# Minibinder variants against ribosomal protein uL10

The target is large ribosomal subunit protein uL10 from Nostoc sp.

Target sequence: MGRTLENKKEIVADLKETLGESTLALVIEYQGLTVAEITDLRKRLRPSGTVCKVTKNTLMGIAIQDDEKWQPLSELLKGSSAFLLVKEDFSSAIKAYQEFQKVTKKTELRGGVMEGRLLKEPDVKALGDLPSKEQLMGQIAGAINALATKIAVGINEVPGGLARALQAVADKENGGDDSAA

Starting binder sequence: SEDLERTFRAIQRLLVNFVVVPSVEEMERRTRELLREYRGVISPAAYEVLKAFARVILRKFKKKMRALQ

This is the structural model for those sequences.
Amino acid sequence: MGRTLENKKEIVADLKETLGESTLALVIEYQGLTVAEITDLRKRLRPSGTVCKVTKNTLMGIAIQDDEKWQPLSELLKGSSAFLLVKEDFSSAIKAYQEFQKVTKKTELRGGVMEGRLLKEPDVKALGDLPSKEQLMGQIAGAINALATKIAVGINEVPGGLARALQAVADKENGGDDSAA
Amino acid sequence: SEDLERTFRAIQRLLVNFVVVPSVEEMERRTRELLREYRGVISPAAYEVLKAFARVILRKFKKKMRALQ
């Protein structure tokens, strides 16, 4: 027996653990990649905390069979599969893969899964186009700093007819609104 | 800060939902639940930013869904 039941159980356990830490899973057709090319892909993915797993579809199938979050991956388990298991920074991970694919031209994105939903290539591209964590944090901080201007616009609308509407809502409070109190 | 980090997570969830949610009904439901979840968890200033962003995202989502008909 070249491969033991214990070895398969270890691979499945590792897949389950990695999936448990992941927010996005991508499935890539990777026929023809050299060891050097796979190593290059892993280097590109490392900054985002993304793990590339090359394993049999049947082992991934076992890993997800009782996992409603990842079950949609079953639709993608065909051919020569590599799995990109993304921890948190999915926009960076997707961009890194896209650059790798552009350079090597040996892989195709089969699809992905996020939040229990099967993703097609356009969905994955849209996720990659989202701002990075750093960009979003900057924009949020900026929006908080500009908050007084936006609140002032809303307050200017309130002094008129909207102030009377807010008072009408308060007046229809039926003995202490559980949701409005 | 903790306030900024939590606000980021909420906004990221809205952006992910924009991509993955299949219907206006589900998007509206998830958006209401997210806003309820974060009320009292983040500062009032951050919550107003979150509400404003949710409104913009929901409007854009409805436009996206109409275009896919």

All structures and outcomes here are computational predictions, untested by experiment.

## Design 1

Problem: How does the starting binder respond to V to S at position 20 in helix 1 and V to E at position 49 in helix 3?

Solution: Predicted binding is reduced. Originally, V20 touches target L119 and hydrogen-bonds through its backbone to target R117, while V49 meets target A143 and I144. The variant cannot be placed reliably. Polar side chains may suit these nonpolar patches poorly, and the start remains the working design.

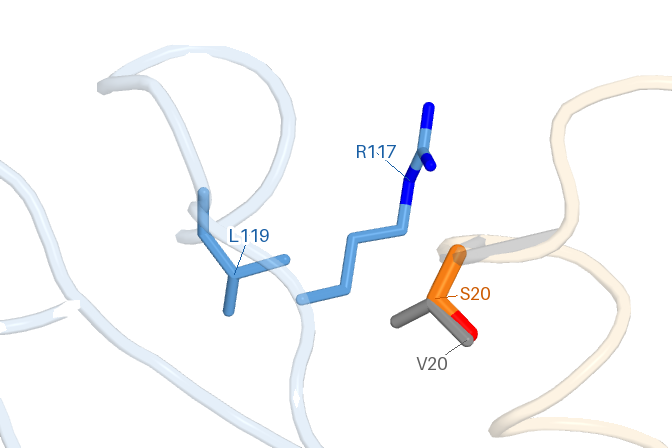
V to S at position 20, overlaid on the earlier pose, with the old side chain gray, the new one orange and target R117 and L119 blue. These views use one predicted model apiece and draw its polar contacts as dashes; the text counts only contacts that most of the models share.

## Design 2

Problem: What follows from F to N at position 8 in helix 1 and A to I at position 46 in helix 3?

Solution: The pair underperforms in silico. Beforehand, F8 lies against target K133, L136 and M137, and A46 against target I144. No dependable pose emerges afterward, so lost hydrophobic packing and crowding are only possible explanations.

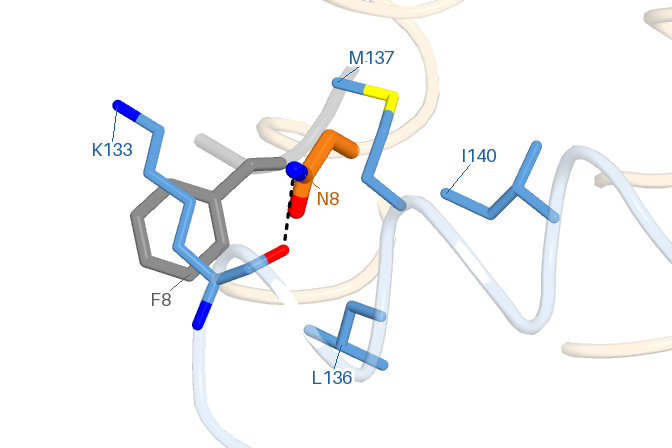
F to N at position 8, near target K133, L136 and M137.

## Design 3

Problem: Does L to V at position 4, early in helix 1, matter?

Solution: Predicted binding is essentially unchanged. The binder shifts, but valine reaches target M137, I140 and A141 just as leucine does, suggesting that a smaller hydrophobic residue suffices. The working design keeps L4.

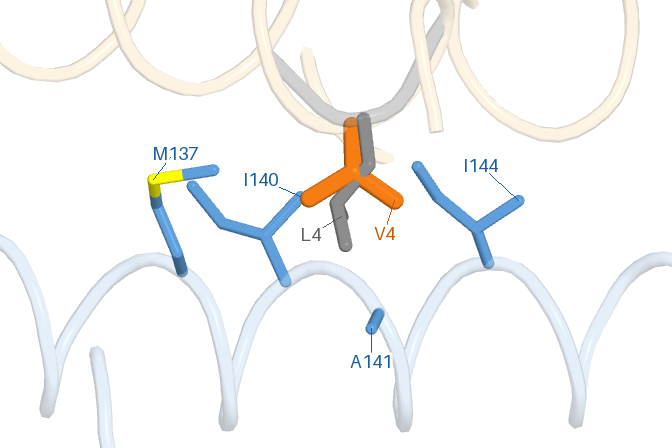
L to V at position 4, overlaid on the new pose beside target M137, I140 and A141.

## Design 4

Problem: What happens with E to D at position 5 and F to V at position 8?

Solution: The design roughly ties in silico and is not adopted. D5 keeps the salt bridge to target K133 without E5's closeness to negatively charged target E88. V8 holds target L136 and M137 and trades K133 for I140. Binder A45 gains target L147 while binder Q12 loses target F90, so gains and losses may cancel.

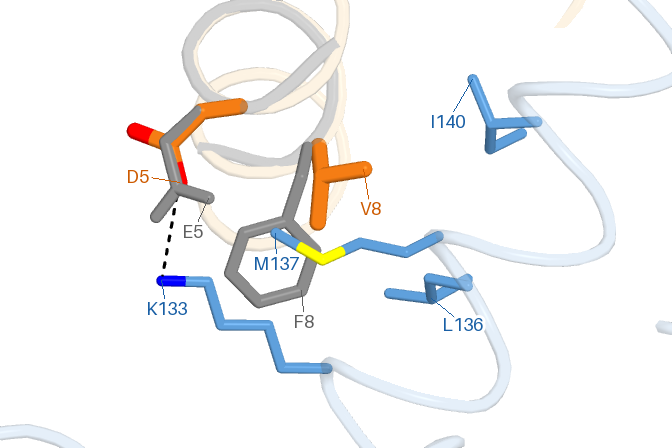
E to D at position 5 and F to V at position 8, overlaid on the new pose near target K133, L136, M137 and I140.

## Design 5

Problem: How does F to P at position 8 fare alone?

Solution: It underperforms in silico. Proline retains phenylalanine's partners and adds target I140, but the binder moves, breaking E5's salt bridge to target K133 and L4's contact with target I140. Proline lacks a backbone hydrogen-bond donor and probably distorts helix 1.

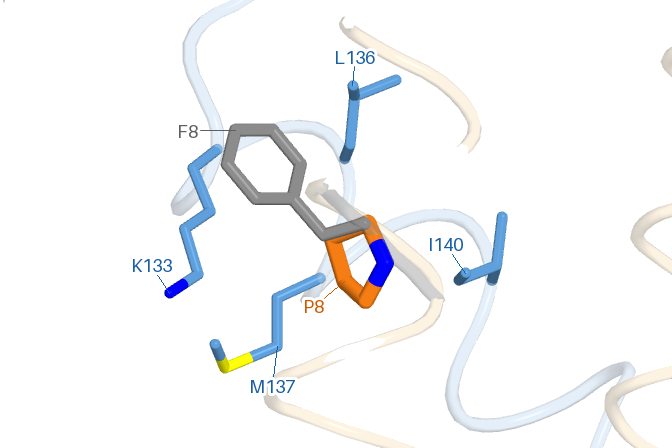
F to P at position 8, overlaid on the new pose by target K133, L136, M137 and I140.

## Design 6

Problem: What does V to L at position 20 do?

Solution: Predicted binding is improved, and this becomes the working design. Leucine keeps target L119 and reaches target D123, though the backbone hydrogen bond to target R117 is absent from this shifted pose. Binder V19 also gains target L130. The longer side chain may seat this end of helix 1 more snugly.

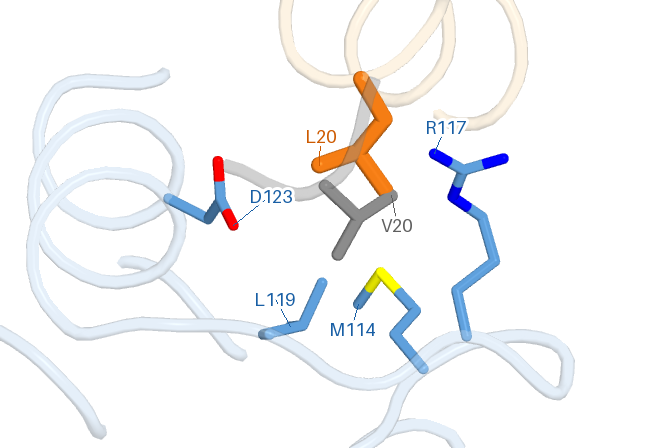
V to L at position 20, among target R117, L119 and D123.

## Design 7

Problem: What comes of L to Y at position 20 with R to M at position 59 in helix 3?

Solution: Predicted binding is sharply reduced. Y20 touches target R117 and L119 but gives up D123, and binder V19 loses target L127 and L130. Position 59 has no stable target partner either way. The bulky ring may displace helix 1, although the edits are not tested separately.

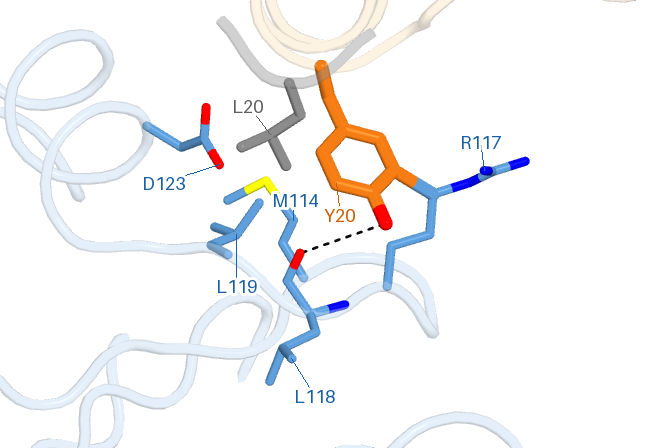
L to Y at position 20, beside target R117, L119 and D123.

## Design 8

Problem: How does I to M at position 11, midway along helix 1, compare?

Solution: It underperforms the working design in silico. Methionine keeps isoleucine's contact with target I140 and adds L136, while binder L15 gains target P131. These added contacts do not explain the decline, though ordering a flexible side chain may carry a cost.

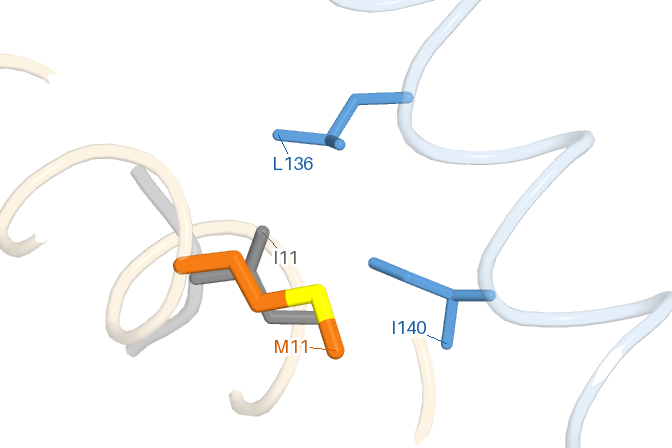
I to M at position 11, with target L136 and I140.

## Design 9

Problem: What is the effect of L to V at position 20 plus A to E at position 45 in helix 3?

Solution: Predicted binding is reduced. Position 20 exchanges target L119 and D123 for R117, and binder V19 loses target L130. A45 only grazes target I144, and E45 grazes both I144 and L147. Shorter reach at 20 and a charge near nonpolar residues could each contribute.

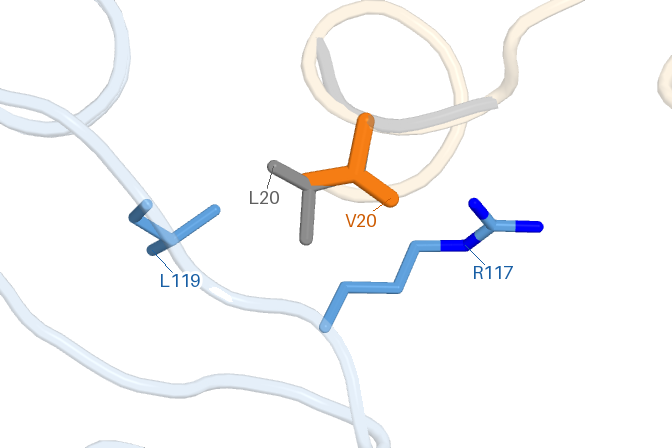
L to V at position 20, overlaid on the new pose near target R117 and L119.

## Design 10

Problem: How do V to G at position 16 in helix 1 and E to K at position 48 in helix 3 perform?

Solution: In silico, they underperform. V16 rests on target F90 and M114, which glycine merely brushes. K48 finds target L147, where E48 has no lasting contact, and binder R13 gains a salt bridge to target E115. Lost packing and glycine's flexibility plausibly outweigh these additions.

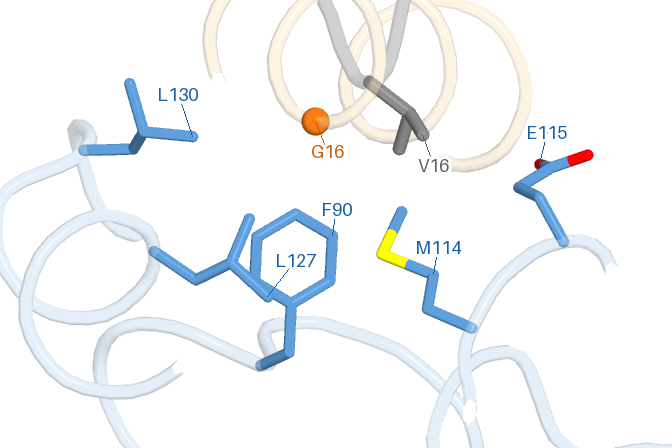
V to G at position 16, near target F90, M114, L127 and L130.

## Design 11

Problem: What if L to V at position 20 accompanies A to Y at position 52 in helix 3?

Solution: Predicted binding is about the same, so the working design stands. V20 again trades target L119 and D123 for R117, and neither residue at 52 steadily touches the target. The contacts leave the tie unexplained, and leucine's advantage may depend on the surrounding sequence.

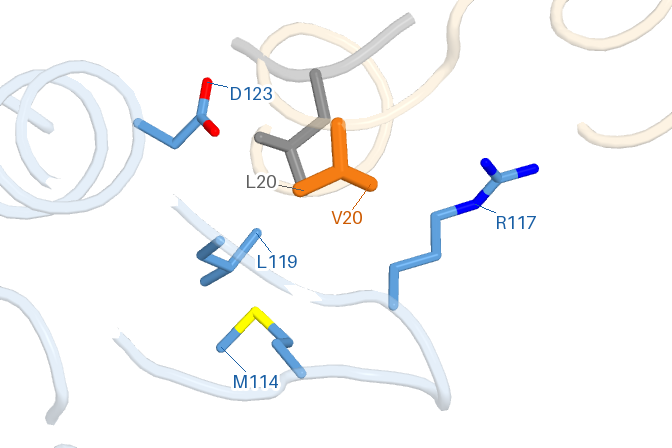
L to V at position 20, with target R117, L119 and D123.

## Design 12

Problem: What results from E to Y at position 5 and F to Y at position 8?

Solution: This design outperforms in silico, and both edits carry forward. Y5 gives up the salt bridge to target K133, but lies against target E88 and hydrogen-bonds to it, replacing a like-charge encounter. Y8 preserves phenylalanine's contacts with target K133, L136 and M137. Relieved repulsion is a plausible reason, but neither edit can be credited alone.

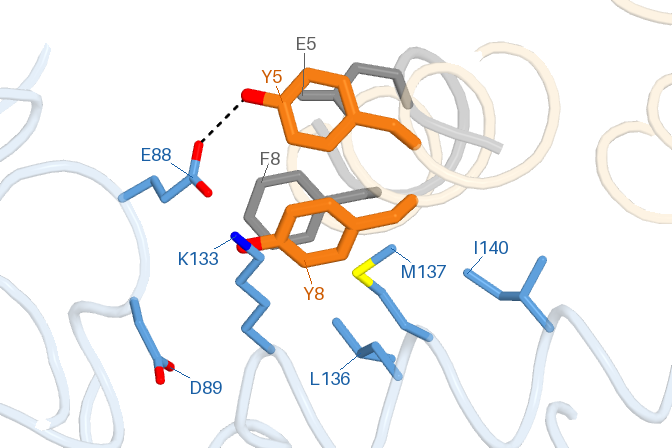
E to Y at position 5 and F to Y at position 8, near target E88, K133, L136 and M137.

## Design 13

Problem: How do A to L at position 46 and F to V at position 53, both in helix 3, affect the binder?

Solution: They reduce predicted binding. L46 touches target I144 as alanine does, V53 loses phenylalanine's faint contact with target L166, and binder V49 loses target A143. Redistributing bulk may disturb how helix 3 sits.

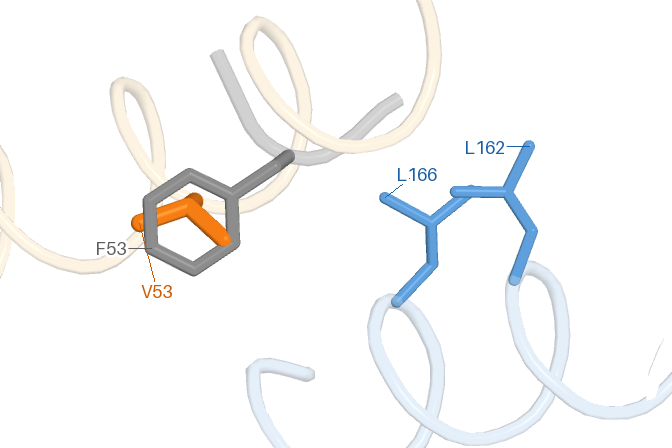
F to V at position 53, by target L162 and L166.

## Design 14

Problem: What does T to Y at position 7 in helix 1 bring?

Solution: The variant underperforms by a wide margin in silico. Both residues touch target I140, but with tyrosine the binder moves, separating its A46 and V49 from the target's A143 and I144 patch. The large ring seems to pry helix 3 away.

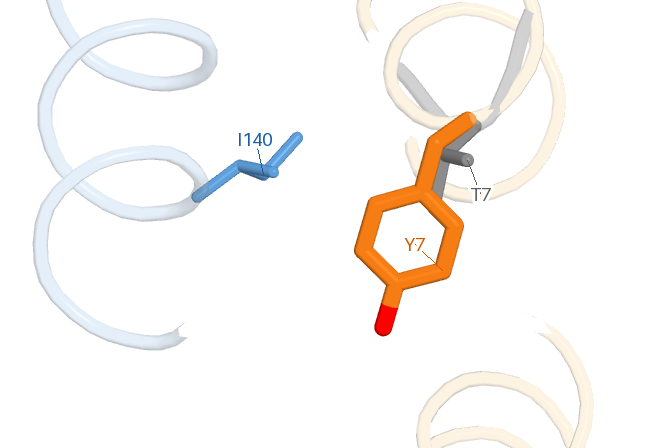
T to Y at position 7, overlaid on the new pose at target I140.

## Design 15

Problem: Where do V to I at position 19 in helix 1 and V to Y at position 56 in helix 3 leave the design?

Solution: Predicted binding is effectively unchanged, and neither edit is kept. I19 meets target A126, L127 and L130 just as valine does, and position 56 has no persistent contact in either design. The extra bulk apparently adds little.

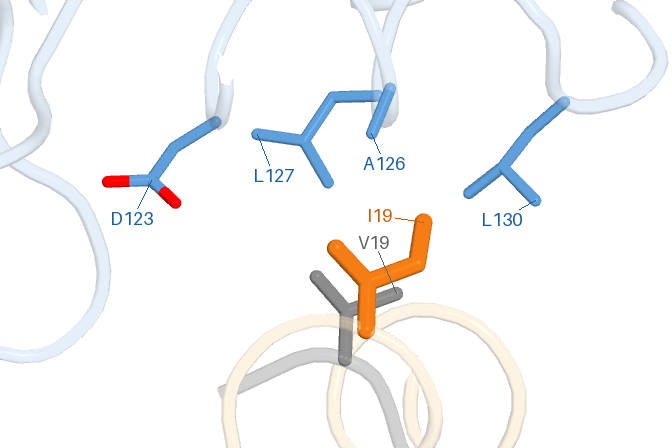
V to I at position 19, against target A126, L127 and L130.

## Design 16

Problem: How does L to W at position 4 combine with L to K at position 20?

Solution: Predicted binding is greatly reduced. W4 keeps target M137, I140 and A141 and adds a hydrogen bond to M137's backbone. K20 loses target L119, D123 and the backbone hydrogen bond that the working design makes to R117, and it sets a positive charge beside that arginine. Binder A46 also loses target I144. Repulsion may contribute, as may tryptophan's size.

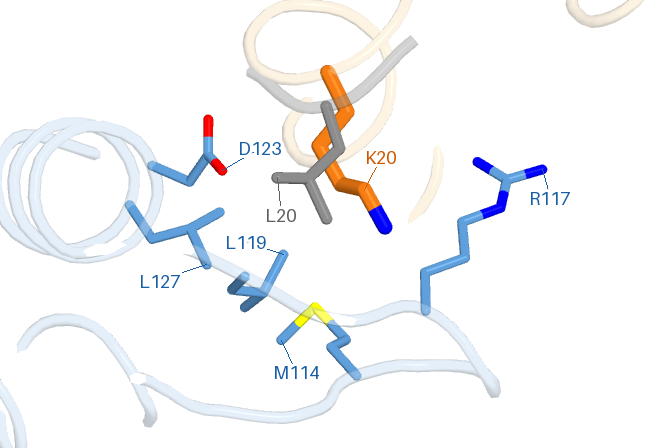
L to K at position 20, near target R117, L119 and D123.

## Design 17

Problem: What is the outcome of I to V at position 11 with K to A at position 60 in helix 3?

Solution: The pair outperforms in silico and joins the working design. V11 retains target I140. Whereas K60 only skims target Q167, A170 and D178, A60 settles against target L166. Binder F53 gains target Q139 and I140, although binder A46 loses target I144. Smaller side chains may permit a closer fit, but each edit's share is unknown.

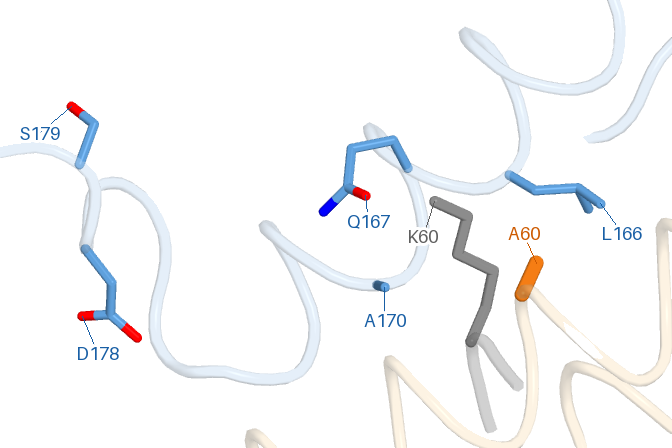
K to A at position 60, near target L166, Q167, A170 and D178.

## What the predictions favor

Design 17 is the best overall, far outperforming the start in silico, and its interface is predicted with confidence.

Final binder sequence: SEDLYRTYRAVQRLLVNFVLVPSVEEMERRTRELLREYRGVISPAAYEVLKAFARVILRAFKKKMRALQ

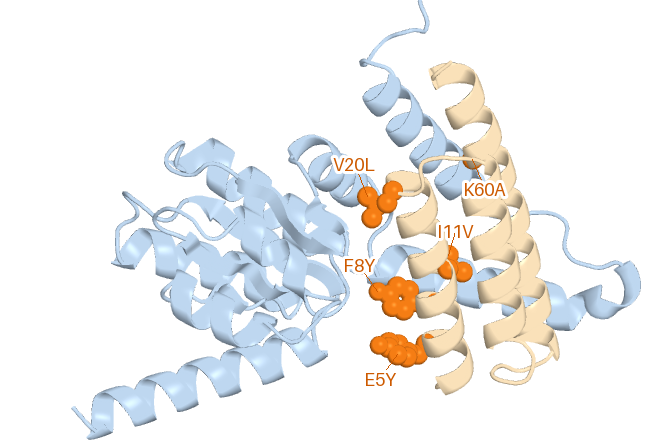
The final complex, with the target pale blue, the binder pale orange and the side chains that differ from the start as orange spheres.

The predictions favor a largely hydrophobic face on helix 1. Binder L4, T7, Y8 and V11 cover the target surface around L136, M137 and I140, while binder L15, V16 and V19 extend the packing to target F90, M114, L127 and L130. Leucine is the best-supported choice at position 20. Acidic target E88 is met by hydrogen-bonding or positive side chains, here Y5, R9 and Q12.

On helix 3, the favored arrangement has nonpolar V49 against target A143 and I144, aromatic F53 against target I140, V158 and L162, and small A60 against target L166, with binder K64 forming a salt bridge to target E173.

The predictions disfavor tyrosine at binder position 7, proline at 8 and methionine at 11. Less certainly, because the edits come in pairs, they also disfavor asparagine at 8, glycine at 16, serine, tyrosine or lysine at 20, glutamate at 45 or 49, larger side chains at 46 and valine at 53.